# Nanobody design review: Lactobacillaceae acetyl-CoA carboxylase

A phenylalanine in a loop just past a helix marks this site on Lactobacillaceae acetyl-CoA carboxylase, whose sequence here may represent a single domain. All structures and binding outcomes below are computed predictions, with no affinity measurements behind them.

Target sequence: MIDEQAETKLILTRLAPLFTAQWHCQYRIDVINNPYGAAINFFLDIRRTHHRERSIPLHTVATQDLEVLERIVWGIRQETALTLNFVNFGHVRWPHSQRWIH

Starting nanobody: QVQLQESGGGLVQPGGSLRLSCAASGRLDGTIFASWFRQAPGKEREFVAVALWKSGSTFYADSVQGRFTVSRDDAKNTVYLQMNSLKPEDTAVYYCAIHPQIGRDVIYTYWGQGTQVTVSA

Structure prediction before any mutation:
């Protein structure tokens, strides 16, 4: 059983140490659907001028259940407006909100 | 536009307690996290604790879990770090940080100037 609030808190608190002293950086959260591992991977992407993009692992949620993921994503969005970049989800809607996954 | 001032540091014996304060002046709009970091001489700055601004949930580094508590007083615009059961390895300069999102995908960090905590027999 996945504790969605605990998963959300873990992702958010692992972000806090990463937002130090990186001038001219843009941040976004990659949410990657891993069909082979039945899991959703969360990464922080950091882009710096004149540097390669870095991806720092935040957490892996051991499910592909979109209802669970929708609640986790909702929790993240209550705390931050960083762009979430959804990878390998196809053209699918969130089960509850019925918005497209972007 | 945000200025942070830490206070409450000092010399304390092992097993003792201190309460650090971080008073903010200015608007804290868009804040995602309020956090505490520490840095001992010759070491890199390390994460200590974080409070999620909207929910108030807190998380701690393993080394301080169960001994330190983060809290906020919104009326005083102040973040606190209660440090109990202090150990010599807690000796460091402690910094508070406030992390507003200031643009699309841009998070800025305001830092306090730090307050020294020394735990020695």

Numbering runs sequentially along each chain, not by an antibody scheme. At the start, the target's Phe19 met the binder's Phe33 in CDR1 and Ile107 and Thr109 in CDR3. CDR2 reached the target's helical Lys9, Thr13 and Glu79, while framework aromatics covered target Pro17 and Thr20.

Round 1. The substitutions were K54R and T58I in CDR2 and P100Q in CDR3. Lys54 had hydrogen-bonded to the backbone of target Gln78 and lain against Glu79; the other two had no stable contact. Predicted binding was stronger, and this variant became the current lead. Arg54 kept the Gln78 bond, binder Asp105 reached target Arg28, and binder Thr109 gained a backbone bond with target Ala21. Removing the proline may have let CDR3 settle differently, though no substitution was tested alone.

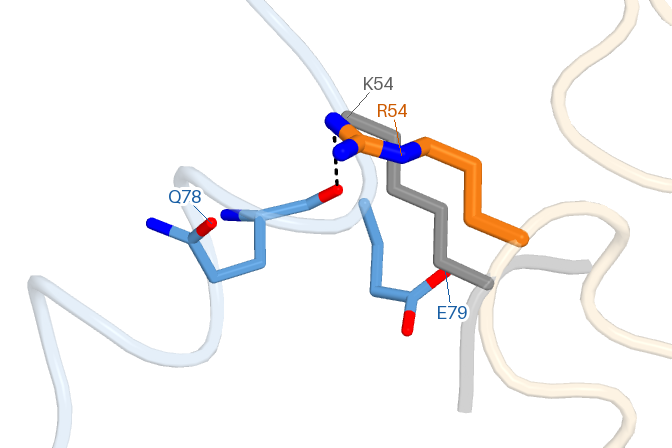
K54R beside target Gln78 and Glu79, with the old side chain gray, the new one orange and target residues blue. Each close-up shows one of several predicted models, with close polar atoms joined by dashes; the discussion ignores those that don't recur across predictions.

Round 2. H99R, Q101L and R104P all fell in CDR3. His99 had contacted the ring and backbone of target Phe19, Gln101 had hydrogen-bonded to target Thr80 and Ala81, and Arg104 had grazed target residues 81–83. The modelled interface deteriorated sharply, leaving no reliable placement. Leucine cannot make glutamine's side-chain hydrogen bonds, and proline could have distorted the loop.

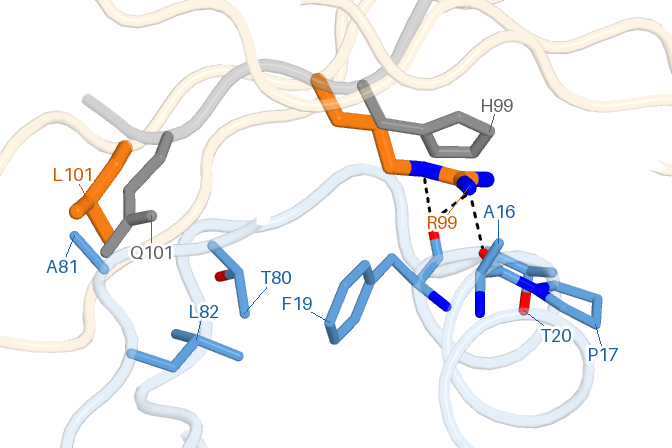
H99R and Q101L with target Ala16, Phe19, Thr80 and Ala81.

Round 3. V50A in CDR2 accompanied V106I and Y108E in CDR3. On the target, Val50 had touched Ala16, Val106 had touched His24, and Tyr108 had rested on Gln22 and Trp23, bonding to the Gln22 backbone. Predicted binding was essentially unchanged, and the lead stayed. Ala50 and Ile106 made only glancing contacts and Glu108 held none, suggesting that the tyrosine's contacts were dispensable.

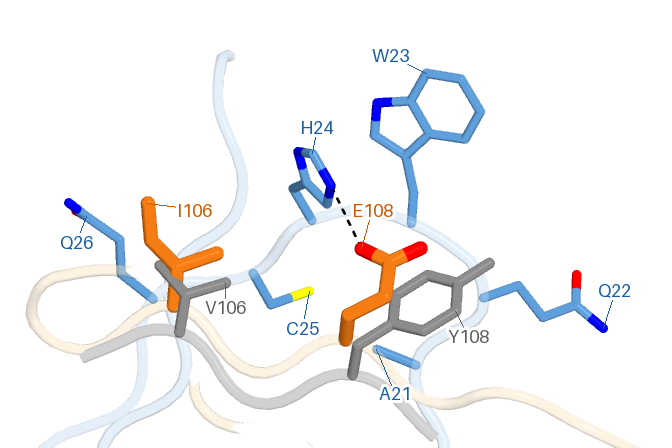
Y108E and V106I along target residues Ala21 to Gln26.

Round 4. This round combined F33I, L52D and Y108R. Phe33 had covered target Ala16 and Phe19, Leu52 in CDR2 had leaned on target Glu79, and Tyr108 on target Gln22 and Trp23. The variant was a far poorer predicted binder, without a dependable pose. Losing the ring beside Phe19 and placing an aspartate near the like-charged Glu79 were both plausible causes.

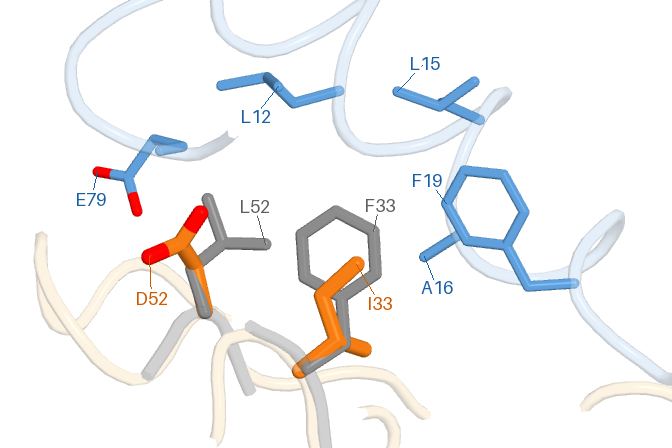
F33I and L52D, overlaid on the lead's pose, near target Ala16, Phe19 and Glu79.

Round 5. V50S, L52I and I107L altered the residues touching, respectively, target Ala16, target Glu79 and the target's hydrophobic cluster of Phe19, Tyr27 and Leu82. Predicted binding was much weaker. Ile52 and Leu107 kept those partners, while Ser50 only brushed Ala16. Binder Gln101 lost its bond to target Ala81, and binder Asp105 its packing on target Tyr27. CDR3 may have shifted, but the contacts did not explain so large a drop.

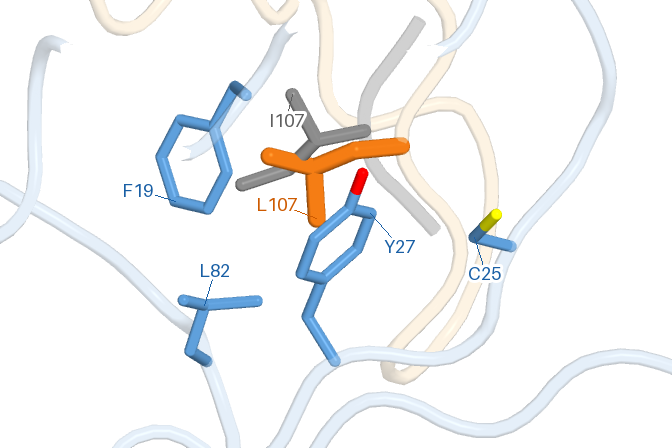
I107L among target Phe19, Cys25, Tyr27 and Leu82.

Round 6. I32K and F33M in CDR1 came with T109N. Ile32 had skimmed target Phe19, Glu79 and Thr80, and Phe33 had covered target Ala16 and Phe19. Thr109 had touched target Thr20 and bonded to the backbone on either side. The modelled interface deteriorated badly, and no convincing pose emerged. Changing several neighbours of Phe19 together probably disrupted the fit around it.

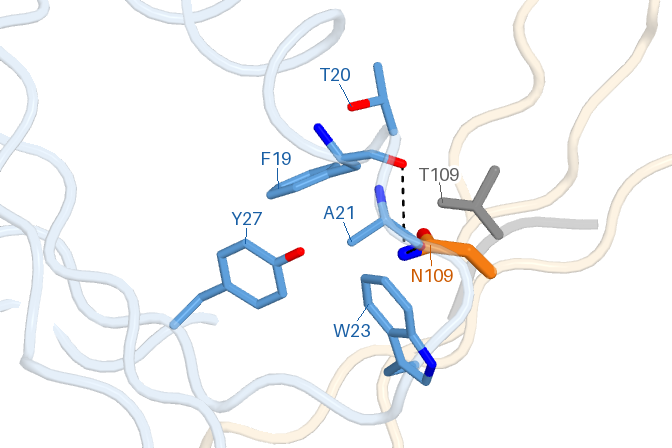
T109N beside target Phe19, Thr20 and Ala21.

Round 7. I32L, I102L and V106R involved peripheral positions: Ile32 had lightly touched target Phe19, Glu79 and Thr80, while Ile102 had grazed the target's His24 and Val106 had rested on it. The variant was predicted to bind more weakly. Leu32 no longer reached Phe19, Leu102 had no lasting contact, and Arg106 only skimmed target residues 24–26. Small packing losses may have added up.

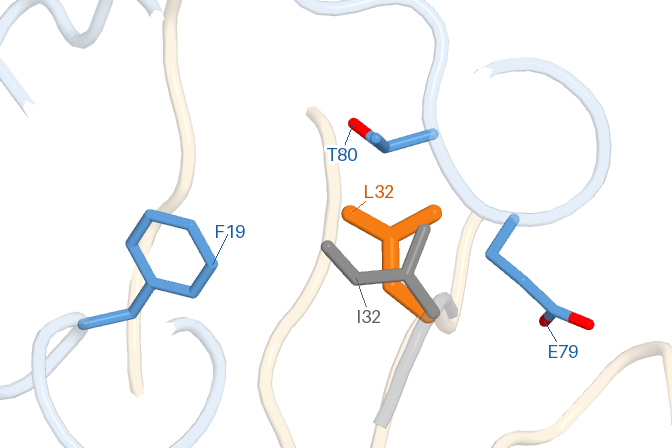
I32L near target Phe19, Glu79 and Thr80.

Round 8. S55R and F59Q in CDR2 were paired with I107D. Ser55 had hydrogen-bonded to target Glu79, Phe59 had lain on target Lys9 and Thr13, and Ile107 had occupied the hydrophobic cluster. Predicted binding was far weaker, with no trustworthy pose. Burying a carboxylate among target Phe19, Tyr27 and Leu82 was the likeliest cost, although losing the Phe59 ring could have contributed.

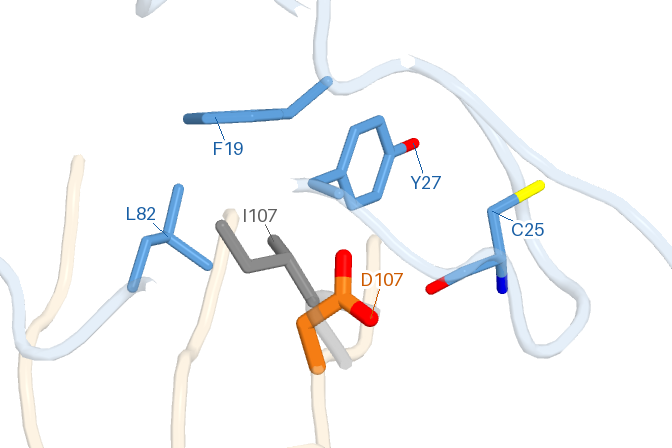
I107D, overlaid on the lead's pose, among target Phe19, Tyr27 and Leu82.

Round 9. S55T, Y108F and T109I affected Ser55's bond to target Glu79, Tyr108's contacts with target Gln22 and Trp23, and Thr109's hold on target residues 19–21. The result was a poorer predicted binder. Thr55 kept its bond, and Phe108 kept its packing but not its bond. Ile109 touched Phe19 and Thr20 and bonded to Gln22, but lost the bonds to Phe19 and Ala21. The threonine hydroxyl may therefore have mattered.

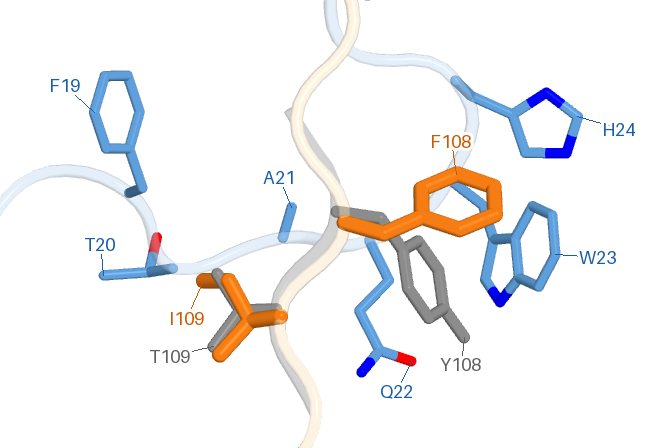
T109I and Y108F along target residues Phe19 to His24.

Round 10. F33K, S55R and V106W replaced residues touching target Ala16 and Phe19, Glu79, and His24, respectively. The modelled interface deteriorated severely, and the nanobody could not be placed with confidence. Lysine probably suited the nonpolar patch at Phe19 poorly, and tryptophan may have crowded the His24 edge.

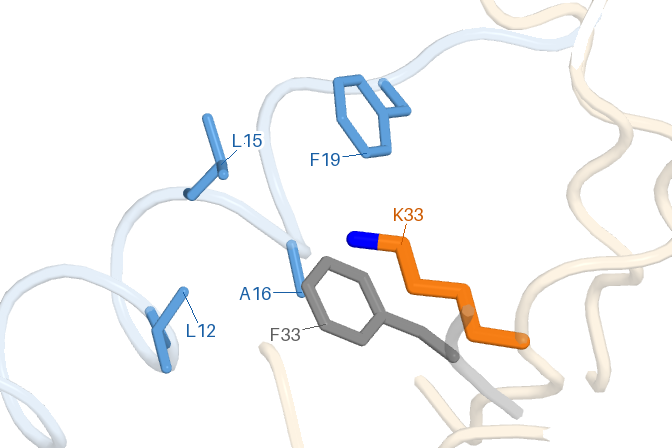
F33K facing target Leu12, Leu15, Ala16 and Phe19.

Round 11. The substitutions were R54Q, S57D and R104N. Arg54 had bonded to the backbone of target Gln78, Ser57 in CDR2 had no persistent partner, and Arg104 had grazed target residues 81–83. Predicted binding was weaker. Gln54 lost the bond, Asp57 formed no salt bridge with nearby target Lys9, and Asn104 made only faint contacts. A long, positive side chain seemed to suit position 54, near the acidic Glu79.

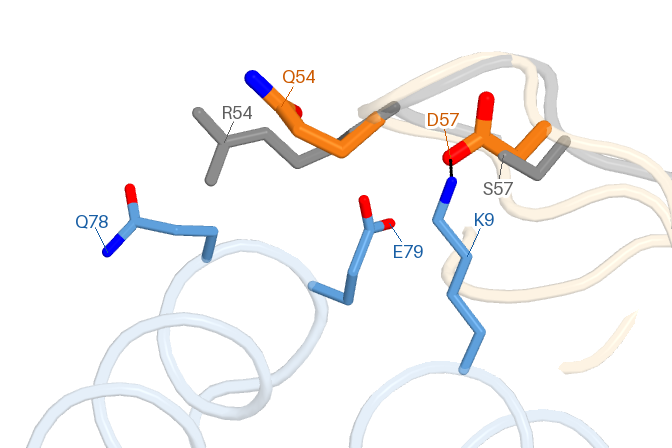
R54Q and S57D with target Lys9, Gln78 and Glu79.

Round 12. S55R, F59Y and I107V revisited the contacts with target Glu79, with target Lys9 and Thr13, and with the hydrophobic cluster. The variant was predicted to bind about as tightly as the current lead, which was retained. Arg55 formed a salt bridge with Glu79, Tyr59 preserved the ring's packing, and Val107 kept Phe19 and Tyr27 but lost Leu82. Gains and losses may have cancelled, and S55R now looked an unlikely sole cause of the results in rounds 8 and 10.

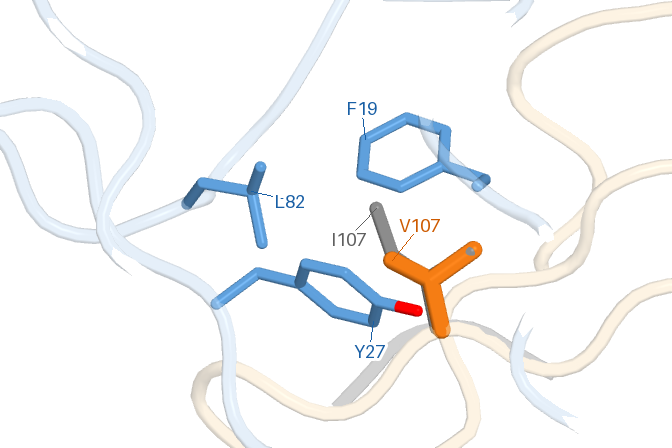
I107V among target Phe19, Tyr27 and Leu82.

Round 13. S57R and I58T changed residues with no stable target contact, while V106I changed the one on target His24. The modelled interface held level, so the lead stood. Arg57 and Ile106 only brushed the target, and Thr58 stayed clear. Restoring this threonine without evident cost suggested that T58I had contributed little in round 1.

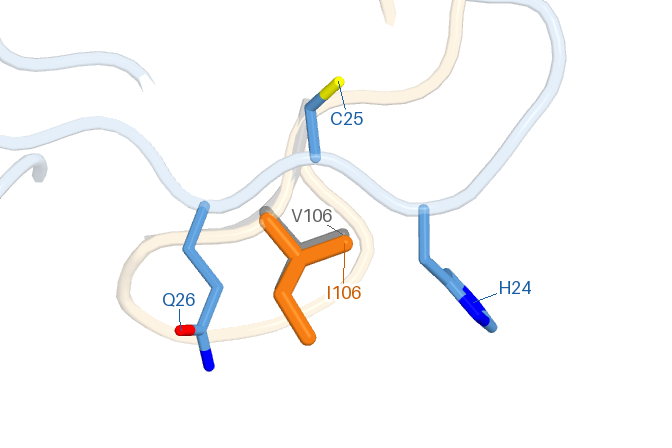
V106I beside target His24, Cys25 and Gln26.

Round 14. R54K, S57F and T109W replaced the arginine bonded to target Gln78, the unengaged serine, and the threonine on target residues 19–21. This was a much poorer predicted binder, with no credible pose. Since Lys54 had made the Gln78 bond in the starting design, suspicion fell on the bulky newcomers, especially tryptophan so close to the target backbone.

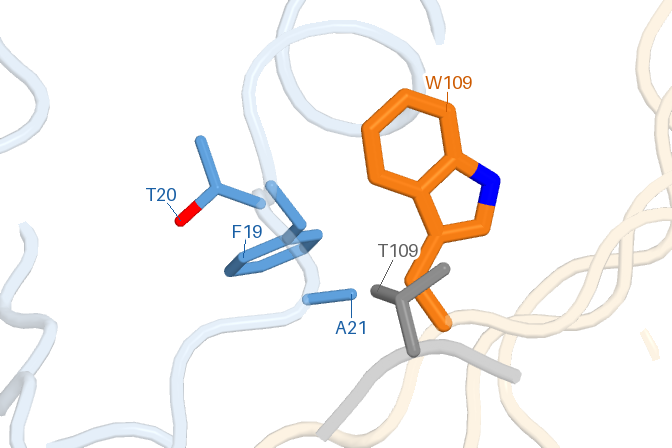
T109W against target Phe19, Thr20 and Ala21.

Round 15. I32R, F33L and Y108L altered a light contact near target Thr80, the ring on target Ala16 and Phe19, and the ring on target Gln22 and Trp23. The variant was predicted to bind more weakly. Leu33 kept both partners, while Arg32 and Leu108 made only marginal contacts. Leucine may have covered the nonpolar patch less fully than phenylalanine.

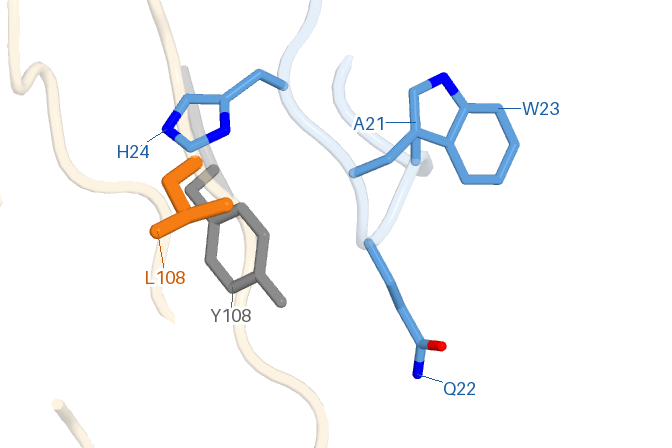
Y108L near target Gln22, Trp23 and His24.

Round 16. V50A, H99R and Y108E replaced the valine on target Ala16, the histidine on target Phe19 and the tyrosine on target Gln22 and Trp23. The modelled interface improved, and the variant became the current lead. Arg99 lay against Phe19 and hydrogen-bonded to the backbone of target Ala16 and Leu18; Ala50 and Glu108 made little or no contact. Arginine can donate to several carbonyls at a helix end. Because V50A and Y108E had changed little alongside V106I in round 3, H99R was the likeliest source of the gain, which would point to Q101L or R104P in round 2.

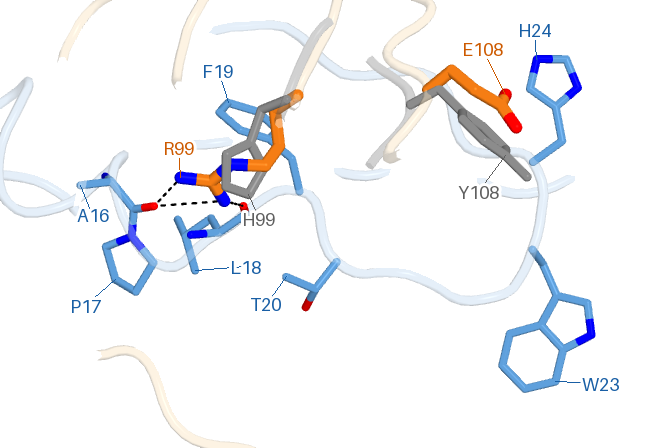
H99R and Y108E with target Ala16, Leu18, Phe19 and Trp23.

The round 16 design was the best overall, carrying V50A, K54R, T58I, H99R, P100Q and Y108E. It was predicted to bind far more tightly than the start, although its modelled interface was only moderately confident.

Final nanobody: QVQLQESGGGLVQPGGSLRLSCAASGRLDGTIFASWFRQAPGKEREFVAAALWRSGSIFYADSVQGRFTVSRDDAKNTVYLQMNSLKPEDTAVYYCAIRQQIGRDVIETYWGQGTQVTVSA

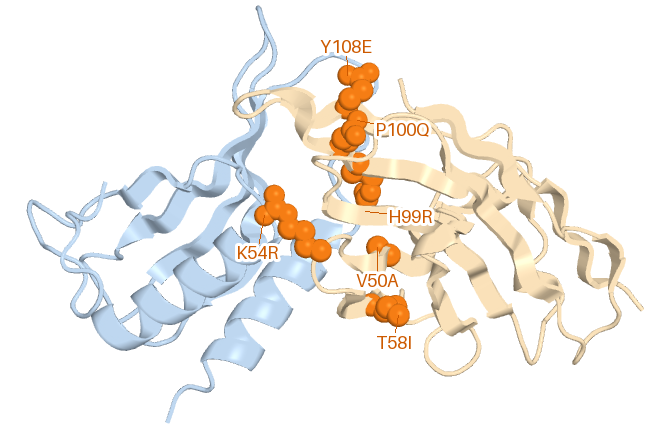
The final complex, with the target pale blue, the binder pale orange and side chains that differ from the start as orange spheres.

The predictions favor enclosing target Phe19 with phenylalanine at binder position 33, isoleucine or valine at 107, and arginine at 99, which also reaches the neighbouring backbone. They favor polar partners nearby: Thr109 for the Phe19 backbone, Gln101 for target Ala81 and Leu82, and the never-varied Asp105 for target Tyr27 and Thr83. Near target Gln78 and Glu79 they favor Leu52, a positive residue at 54 and a hydrogen-bond donor at 55. Along the target's first helix, they favor an aromatic at 59 and keeping framework Phe37, Phe47 and Trp111 around the helix end. Positions 58 and 108 appear more permissive. Substitutions were always tested in groups, but the predictions argue against charge at 33 or 107, an acid at 52, bulk at 109, and changing Gln101 to leucine or Arg104 to proline.